Researcher: The target is a bacterial DUF2442 domain-containing protein, possibly just one domain of it, and the binder is an antibody Fv.

Target: MYWDVVEARVVDHLEFMVTFADGLTGRVRMLPSHLRGVFEKLQEPAVFSQLSVVDGFVSWPGELDLAPDAMYDEIKQNGVWVLS

Starting design: VH: EVQLVQSGAEVKKPGESLKISCKGSGYTFTYHAIGWVRQMPGKGLEWMGMIVPVVDDAYYSEKFKVQVTISADKSISTAYLQWSSLKASDTAMYYCARRYEGGLLGFAYWGQGTLVTVSS VL: DIVMTQTPLSLSVTPGQPASISCRSSQSLYVSDGNNALHWYLQKPGQSPQLLIYEASNRLSGVPDRFSGSGSGTDFTLKISRVEAEDVGVYYCMQYYQITLTFGQGTKVEIK

The two are predicted to dock like this:
């Protein structure tokens, strides 16, 4: 799919840059308010830095995934997506 | 309190190497990227790039990416800006800066600056 | 790179009078949370830059209320309602929208 993530790089704690299959790039910032439940452990930099791309998704260990289609739409429109 | 303390002023000759430092304190160093900003004499501010210490990864402005190396040593909470061969045009004030807490809030914490003078 | 254009590049202001600085970006700085990634700095003579206004309109704690920021998208304004001697220096806008950050050229404010 054109919204598949092909690369993700950490740019600051709780921030990463993504590149999609069609070449679109953008930045994602995860606010602490978003980090609850299973996502709470991402507040640790060592855990957050284990960010990877699995089957077109941004993922962390424990099957913590972000939906690439919503991310794509926000980045295409605004260049930066802030998750609160 | 968050502090960024930079190494002292440098007087160098063209062709010499140089590595200047920025030590962060009052926060967990790996939690934040450190940016470098150049100000040539009488000129404005230019973002050069940044280091992301937790992953030891650097990002560069296109203008500077072949001119300098940006790095960090997490064990001593220190970021570096480095030239392999200085030019007279590298004469400038160099600042390190860290972003304000949360969101896209701009650089709130600045080092005191390191004046680099490159002359024959 | 996003180009940030400031006008004017220099202001000479009678003490107690207002000042206004414009900043225009080459593309929108509007972010998905409703804010703009546009920030204002003051560099006083011989000092490091200091953050005044973040996200276009929010004063950093300790900044006097005579400073105000406004605008959205591509057009932003910093206003000083009554210029004081301590306000002299160079004012910069900066975008933190992209990883490649850029500053405006600076606006020098002097007392006449």
């Amino acid at each position: 799919m054109y919204w598949d993530v092909v690369e993700a790089r950490v740019v600051d704690h709780l921030e990463f840059m993504v590149t999609f299959a069609d070449g679109l790039t953008g930045r994602v910032r995860m606010l602490p308010s978003h980090l609850r439940g299973v996502f709470e452990k991402l507040q640790e930099p060592a855990v957050f830095s284990q960010l990877s791309v699995v089957d077109g998704f941004v993922s962390w260990p424990g099957e913590l995934d972000l939906a690439p289609d919503a991310m794509y739409d926000e980045i295409k429109q605004n260049g930066v997506w802030v998750l609160s | 309190e968050v502090q960024l303390v930079q190494s002292g002023a440098e007087v160098k000759k063209p062709g010499e190497s140089l590595k200047i430092s920025c030590k962060g304190s009052g926060y967990t160093f790996t939690y934040h990227a450190i940016g470098w900003v150049r100000q040539m004499p009488g000129k404005g501010l230019e973002w050069m790039g940044m280091i992301v210490p937790v992953v030891d990864d650097a990002y560069y402005s296109e203008k500077f990416k072949v001119q300098v190396t940006i790095s960090a040593d997490k064990s001593i909470s220190t970021a570096y800006l480095q030239w392999s061969s200085l030019k007279a045009s590298d004469t400038a004030m160099y600042y390190c800066a860290r972003r304000y807490e949360g969101g896209l809030l701009g650089f709130a914490y600045w080092g005191q600056g390191t004046l680099v003078t490159v002359s024959s | 790179d996003i180009v940030m254009t400031q006008t004017p590049l220099s202001l000479s202001v009678t003490p107690g009078q207002p000042a206004s600085i414009s900043c225009r970006s080459s593309q929108s700085l509007y972010v998905s949370d409703g804010n703009n990634a546009l920030h204002w700095y003051l560099q006083k003579p011989g000092q490091s830059p200091q953050l005044l206004i973040y996200e276009a309109s929010n004063r950093l704690s300790g900044v006097p209320d005579r400073f105000s920021g406004s605008g959205s998208g591509t057009d932003f304004t910093l206003k000083i309602s009554r210029v004081e001697a301590e306000d002299v220096g160079v004012y910069y806008c900066m975008q933190y929208y992209q990883i490649t950050l850029t500053f405006g050229q600076g606006t020098k404010v002097e007392i006449k």

What does the site look like?

Modeller: It spans several strands and nearby loops and helices, mixing hydrophobic residues such as Val11 and Val80 with acidic Asp12 and Glu15 and basic Arg9, Arg27 and Arg29. Target residues have no prefix, while H: and L: mark the binder's heavy and light chains, each numbered sequentially. All structures and effects on binding here are computed estimates, presumably reasonable but not measured.

Researcher: The first trial is L:V31E, at a CDR-L1 valine resting against Val80. I only have budget for variants that improve binding. Does it qualify?

Modeller: It doesn't; predicted binding is flat. The glutamate keeps Val80 and forms salt bridges with Arg27 and Arg29, but L:Tyr97 loses Asn78 and Gly79, which may cancel the gain. The start remains the parent, the best design so far.

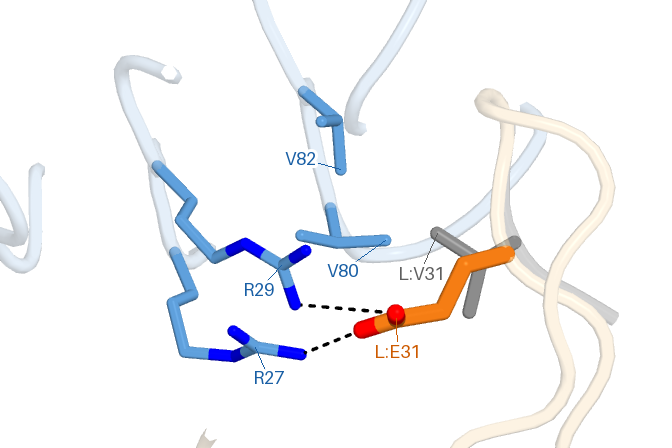
L:V31E near Arg27, Arg29, Val80 and Val82, with the old side chain gray, the new one orange and target residues blue. In every panel, a dashed line is a polar contact in that particular model; the description keeps to bonds found in a majority of the models.

Researcher: H:Tyr31 in CDR-H1 lies against Pro45. With H:Y31G, would the complex be more or less stable?

Modeller: About equally stable in the prediction, so the parent stays. Glycine gives up that packing but makes a backbone hydrogen bond with His13, perhaps an even trade.

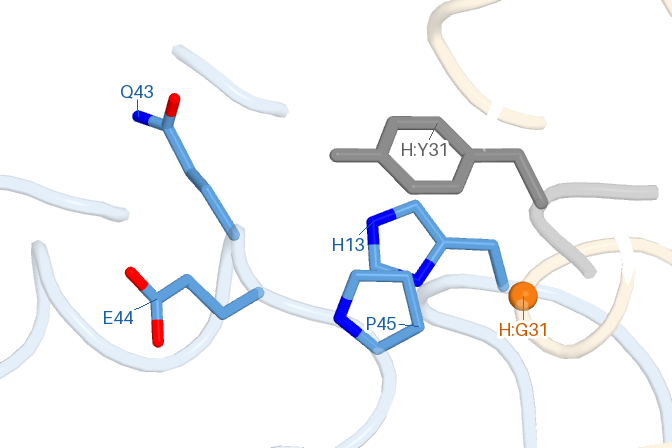
H:Y31G beside target His13, Gln43, Glu44 and Pro45.

Researcher: H:Ala58 in CDR-H2 grazes Arg9. H:Arg99 in CDR-H3 forms salt bridges with Asp12 and Glu15, though it sits near Arg27 and Arg29. Up, down or flat: binding after H:A58S + H:R99Y?

Modeller: Predicted to be far down, so the pair is dropped. The binder cannot be placed confidently, leaving no new contacts to read. Losing the salt bridges is a plausible cause, but the mutations aren't separated.

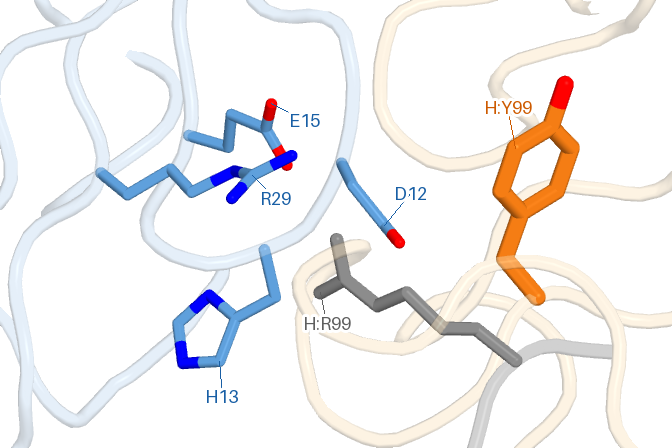
H:R99Y with target Asp12, His13, Glu15 and Arg29.

Researcher: L:Tyr97 in CDR-L3 covers Asn78, Gly79 and Val80, hydrogen bonding to the first two backbones and, through its own backbone, to Arg27. Would you expect L:Y97L to help engagement?

Modeller: No, modelled engagement seems unaffected, and tyrosine stays. Leucine retains only the Arg27 bond and Val80 packing, suggesting that the Asn78 and Gly79 contacts are dispensable here.

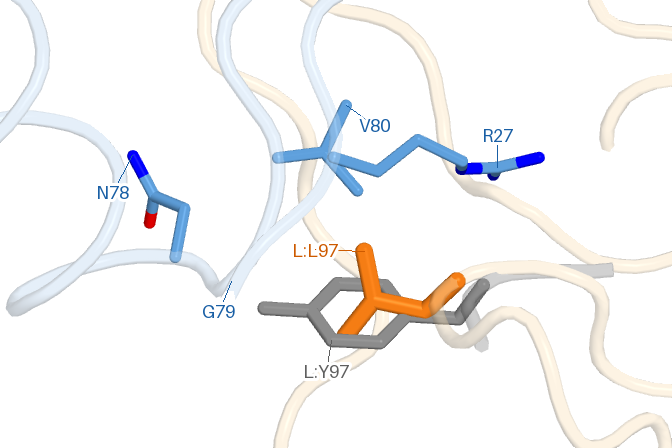
L:Y97L among target Arg27, Asn78, Gly79 and Val80.

Researcher: L:Ser32 in CDR-L1 hydrogen bonds to the Val82 backbone. Does L:S32Y earn a place in my budget?

Modeller: It doesn't; computed binding is level, so serine stays. Tyrosine swaps the bond for packing against Val82, while L:Asp33 loses Val82 and L:Tyr97 stops packing against Gly79. The ring seems merely to redistribute contacts.

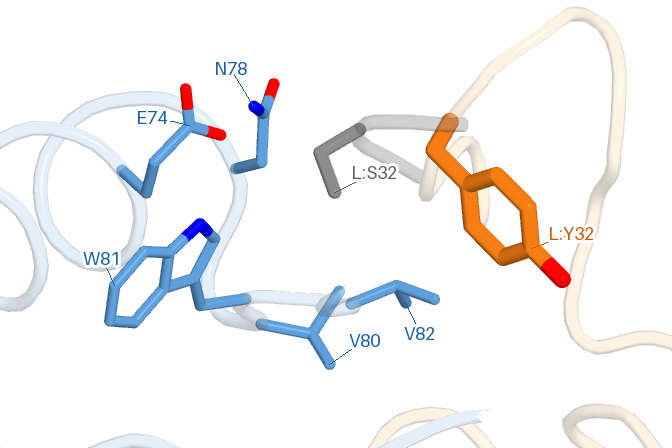
L:S32Y near target Val80, Trp81 and Val82.

Researcher: H:Tyr31 touches Pro45, while H:Leu105 in CDR-H3 has no steady partner. Would H:Y31D + H:L105S make the complex more or less stable?

Modeller: More stable, by prediction, and this becomes the parent. Aspartate still meets Pro45, serine hydrogen bonds to Arg27, and H:Arg99 gains a bond to the His13 backbone. Smaller polar side chains may suit this charged surface, but neither mutation can take the credit alone.

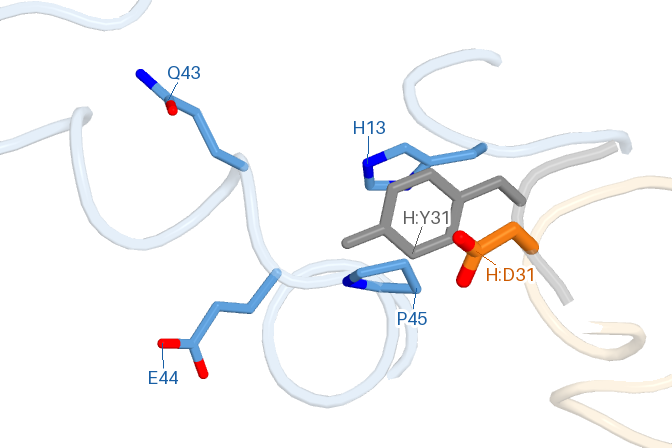
H:Y31D beside target His13, Gln43, Glu44 and Pro45.

Researcher: L:Ala37 in CDR-L1 makes no consistent target contact. Is binding up, down or flat after L:A37D?

Modeller: Up in the prediction, and the mutation is carried forward. Aspartate forms a salt bridge with Arg27, and L:Ser32 gains Trp81. H:Arg99 loses its Asp12 packing and His13 bond and lies near Arg27 and Arg29 again. An acid beside that cluster of positive charges probably outweighs those costs.

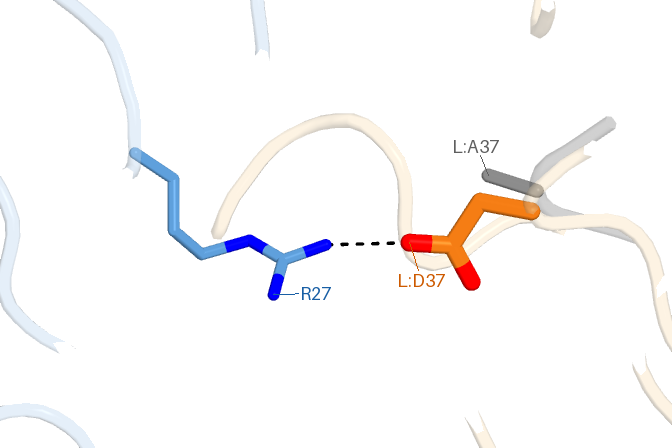
L:A37D with target Arg27.

Researcher: H:Ala33 in CDR-H1 and L:Tyr96 in CDR-L3 hydrogen bond through their backbones to Asp12 and Arg27, respectively. Should H:A33N + L:Y96Q help the binder engage?

Modeller: No, it is expected to hinder engagement greatly, so neither is kept. Glutamine preserves the Arg27 bond. Asparagine presses against Asp12 and bonds to the Val11 backbone instead, while H:Val52 loses Val10 and H:Ala58 loses a backbone bond to Arg9. The larger residue at H:33 may shift the heavy chain, though either mutation could be responsible.

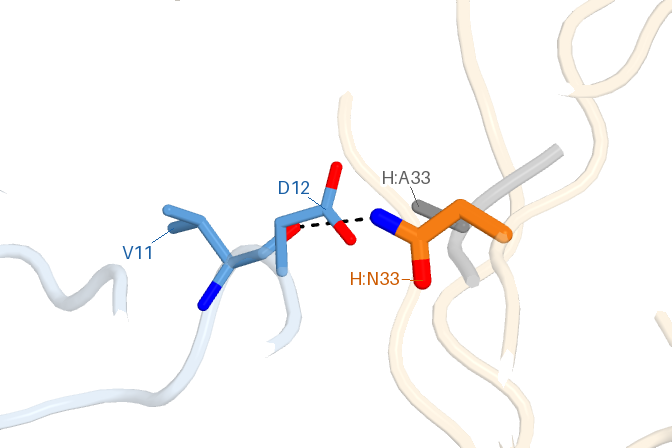
H:A33N beside target Val11 and Asp12.

Researcher: H:Gly102 in CDR-H3 has no lasting contact with the target. If I pay only for better binding, does H:G102L qualify?

Modeller: It qualifies; predicted binding goes up, and it joins the parent. Leucine settles against Leu14 and Pro32, probably covering a hydrophobic patch that glycine cannot reach. H:Arg99 also recovers its Asp12 packing and His13 bond, and L:Tyr96 leans on Arg27, although H:Val52 loses Val10.

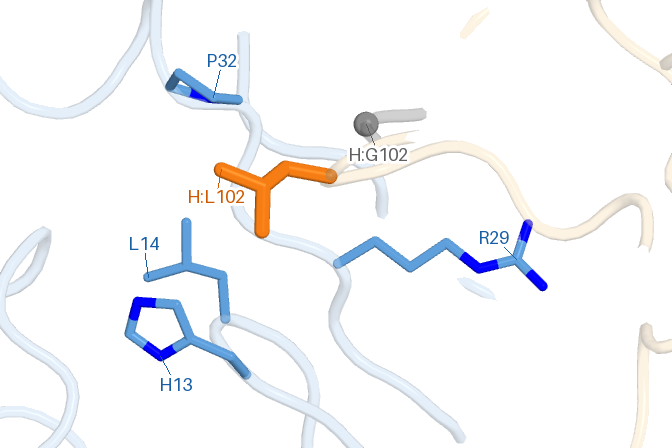
H:G102L among target His13, Leu14, Arg29 and Pro32.

Researcher: If H:L102W replaced that leucine on Leu14 and Pro32, would the complex be more or less stable?

Modeller: Less stable, as modelled, so leucine stays. Tryptophan leaves both residues for His13, and H:Tyr59 loses its hydrogen bond to Arg9. The indole is presumably too bulky for the patch.

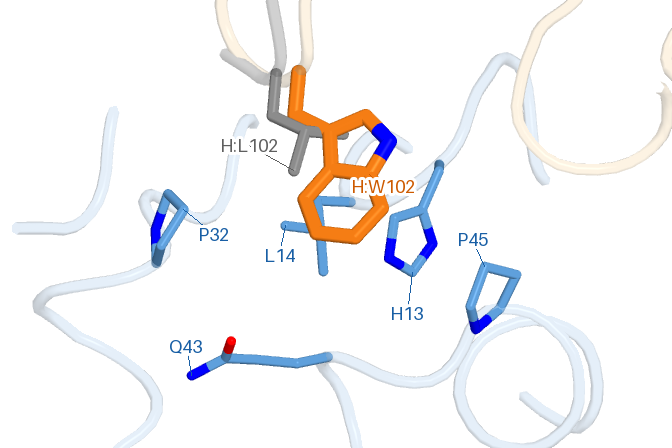
H:L102W near target His13, Leu14 and Pro32.

Researcher: H:Tyr59 in CDR-H2 lies against Arg9 and Val11, hydrogen bonding to Arg9 and the Val10 backbone. L:Tyr96 now rests on Arg27, with backbone bonds to Arg27 and Arg29. Up, down or flat after H:Y59R + L:Y96S?

Modeller: Computed binding is sharply down, and the parent stands. Arginine keeps the packing but loses both hydrogen bonds and puts positive charge beside Arg9. Serine only brushes Arg27 and Arg29. Repulsion and lost bonds could both contribute, in unknown shares.

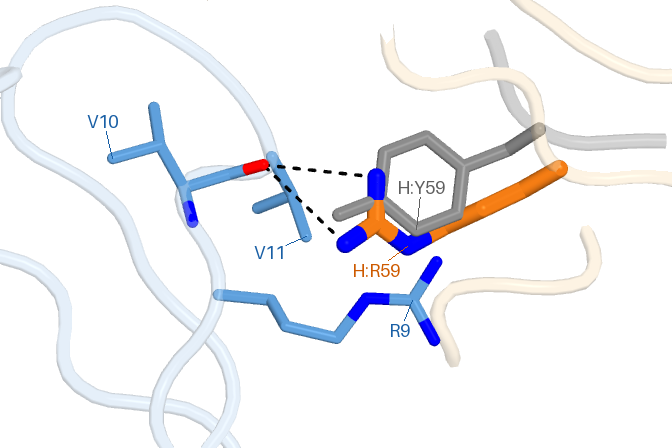
H:Y59R with target Arg9, Val10 and Val11.

Researcher: H:Arg99 holds Asp12, Glu15 and the His13 backbone, and L:Tyr97 covers Asn78 through Val80. Would you expect H:R99G + L:Y97L to help engagement?

Modeller: No, it is predicted to hinder it severely, and the pair is set aside. Glycine has no steady contact, and leucine keeps only Val80. Because L:Y97L alone is neutral in an earlier parent, losing the arginine is the likelier cause.

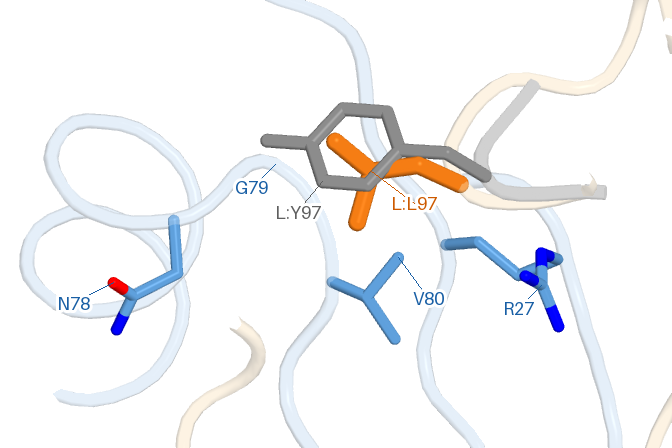
L:Y97L beside target Arg27, Asn78, Gly79 and Val80.

Researcher: H:Asp31 now just skims Asp12, His13 and Pro45. Is H:D31T worth my budget?

Modeller: It isn't; modelled binding goes down, so aspartate stays. Threonine rests against His13, while H:Arg99 loses its His13 bond and Asp12 packing, and H:Leu102 loses Leu14. The cost may be indirect, through a disturbed CDR-H3.

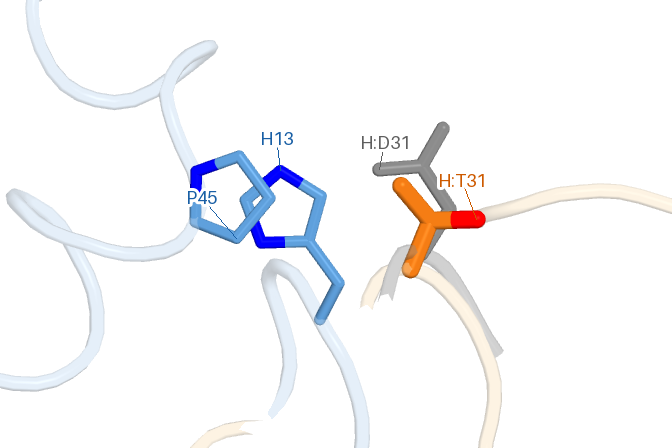
H:D31T with target His13 and Pro45.

Researcher: With H:Leu102 sitting on Leu14 and Pro32, would H:L102V leave the complex more or less stable?

Modeller: About equally stable, by prediction, and the parent is unchanged. Valine reaches both partners. Alongside glycine and tryptophan, that suggests the patch suits a moderately sized aliphatic side chain.

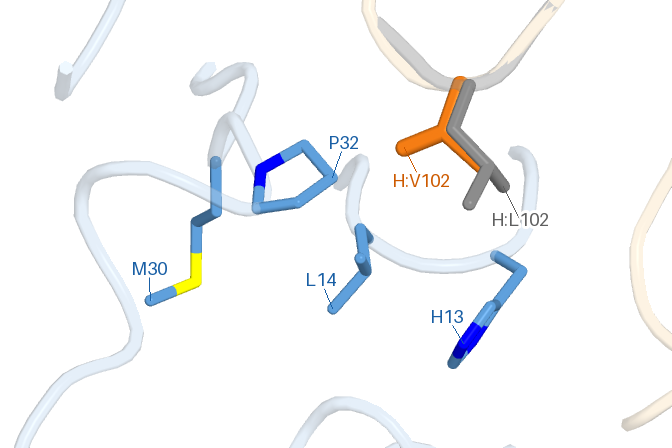
H:L102V among target His13, Leu14, Met30 and Pro32.

Researcher: H:Arg99 pairs with Asp12 and Glu15, while L:Tyr30 in CDR-L1 scarcely reaches Asn78. Does binding go up, go down or stay flat with H:R99G + L:Y30F?

Modeller: Far down in the prediction, so neither is adopted. Phenylalanine is just as marginal at Asn78, but glycine loses the salt bridges, and H:Leu102 comes off Leu14 and Pro32. Every variant lacking H:Arg99 fares much worse, suggesting that it anchors the loop, although it is never mutated alone.

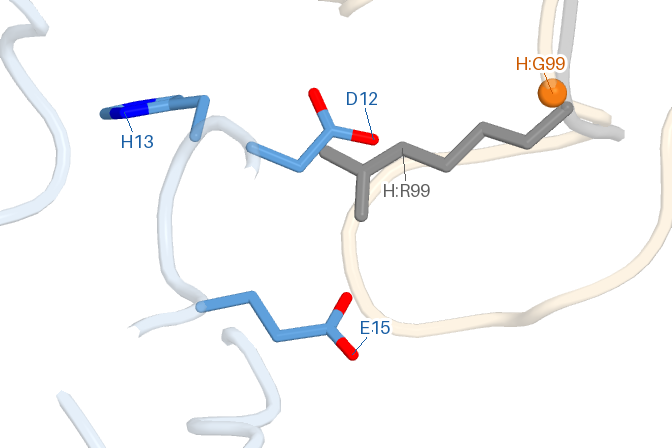
H:R99G near target Asp12, His13 and Glu15.

Researcher: L:Tyr96 leans on Arg27, and its backbone bonds to Arg27 and Arg29. Should L:Y96W help the binder engage?

Modeller: No, computed engagement looks unaffected, so tyrosine stays. Tryptophan keeps only the Arg29 bond, and H:Tyr59 loses its bond to Arg9. New hydrogen bonds from L:Gln98 to Arg27 and Gly79 may compensate.

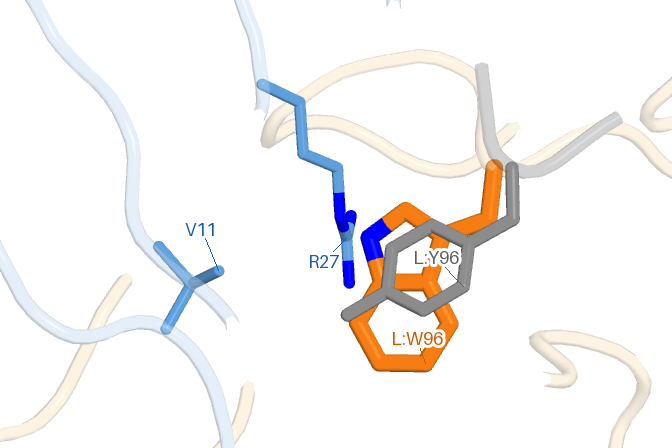
L:Y96W with target Val11 and Arg27.

Researcher: L:Ser32 now touches Trp81 and hydrogen bonds with the backbones of Val80 and Val82. Does L:S32N qualify for the budget?

Modeller: It doesn't; expected binding is flat, and serine remains. Asparagine keeps Trp81 and the Val82 bond, and trades the Val80 bond for packing against Val82, while L:Gln98 gains a backbone bond to Arg27. As with tyrosine, the changes seem to balance.

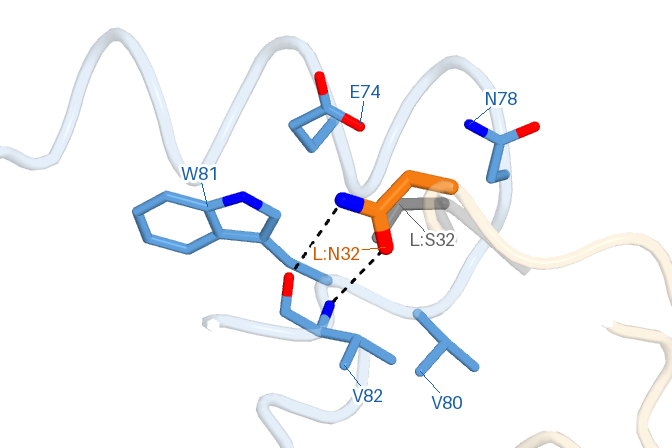
L:S32N beside target Val80, Trp81 and Val82.

Researcher: Which design ranks highest overall?

Modeller: The one carrying H:Y31D + H:G102L + H:L105S + L:A37D. It is predicted to bind far better than the start, with a confidently modelled interface.

Its sequence: VH: EVQLVQSGAEVKKPGESLKISCKGSGYTFTDHAIGWVRQMPGKGLEWMGMIVPVVDDAYYSEKFKVQVTISADKSISTAYLQWSSLKASDTAMYYCARRYELGLSGFAYWGQGTLVTVSS VL: DIVMTQTPLSLSVTPGQPASISCRSSQSLYVSDGNNDLHWYLQKPGQSPQLLIYEASNRLSGVPDRFSGSGSGTDFTLKISRVEAEDVGVYYCMQYYQITLTFGQGTKVEIK

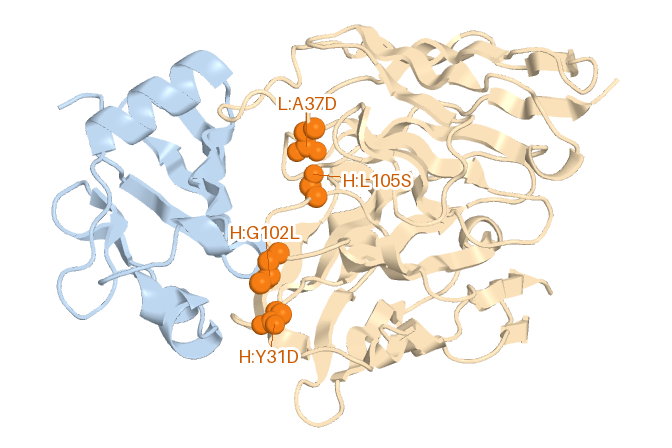
The whole final complex, with the target pale blue, the binder pale orange and side chains that differ from the start as orange spheres.

Researcher: What does this target want from a binder?

Modeller: The predictions favor arginine at H:99, pairing with Asp12 and Glu15, and a medium aliphatic residue at H:102 against Leu14 and Pro32. Around Arg27 and Arg29 they favor an acid at L:37, which pairs with Arg29 in the final design, and backbone bonds from L:96, where tyrosine and tryptophan both serve. H:Asp31 and H:Ser105 are favored as a pair.

The modelled interface also rests on H:Asp57 and H:Tyr59 at Arg9, on H:Met50, H:Val52 and L:Ile99 around Val11, and on CDR-L1 along Val80 to Val82. The substitutions tried at L:31, L:32 and L:97 are individually tolerated without benefit, so even new salt bridges count for little when neighboring contacts are lost.

The predictions argue against tryptophan at H:102 and threonine at H:31. With less certainty, since these mutations come in pairs, they also argue against removing H:Arg99, placing positive charge beside Arg9, enlarging H:Ala33 or giving up the aromatic residue at L:96.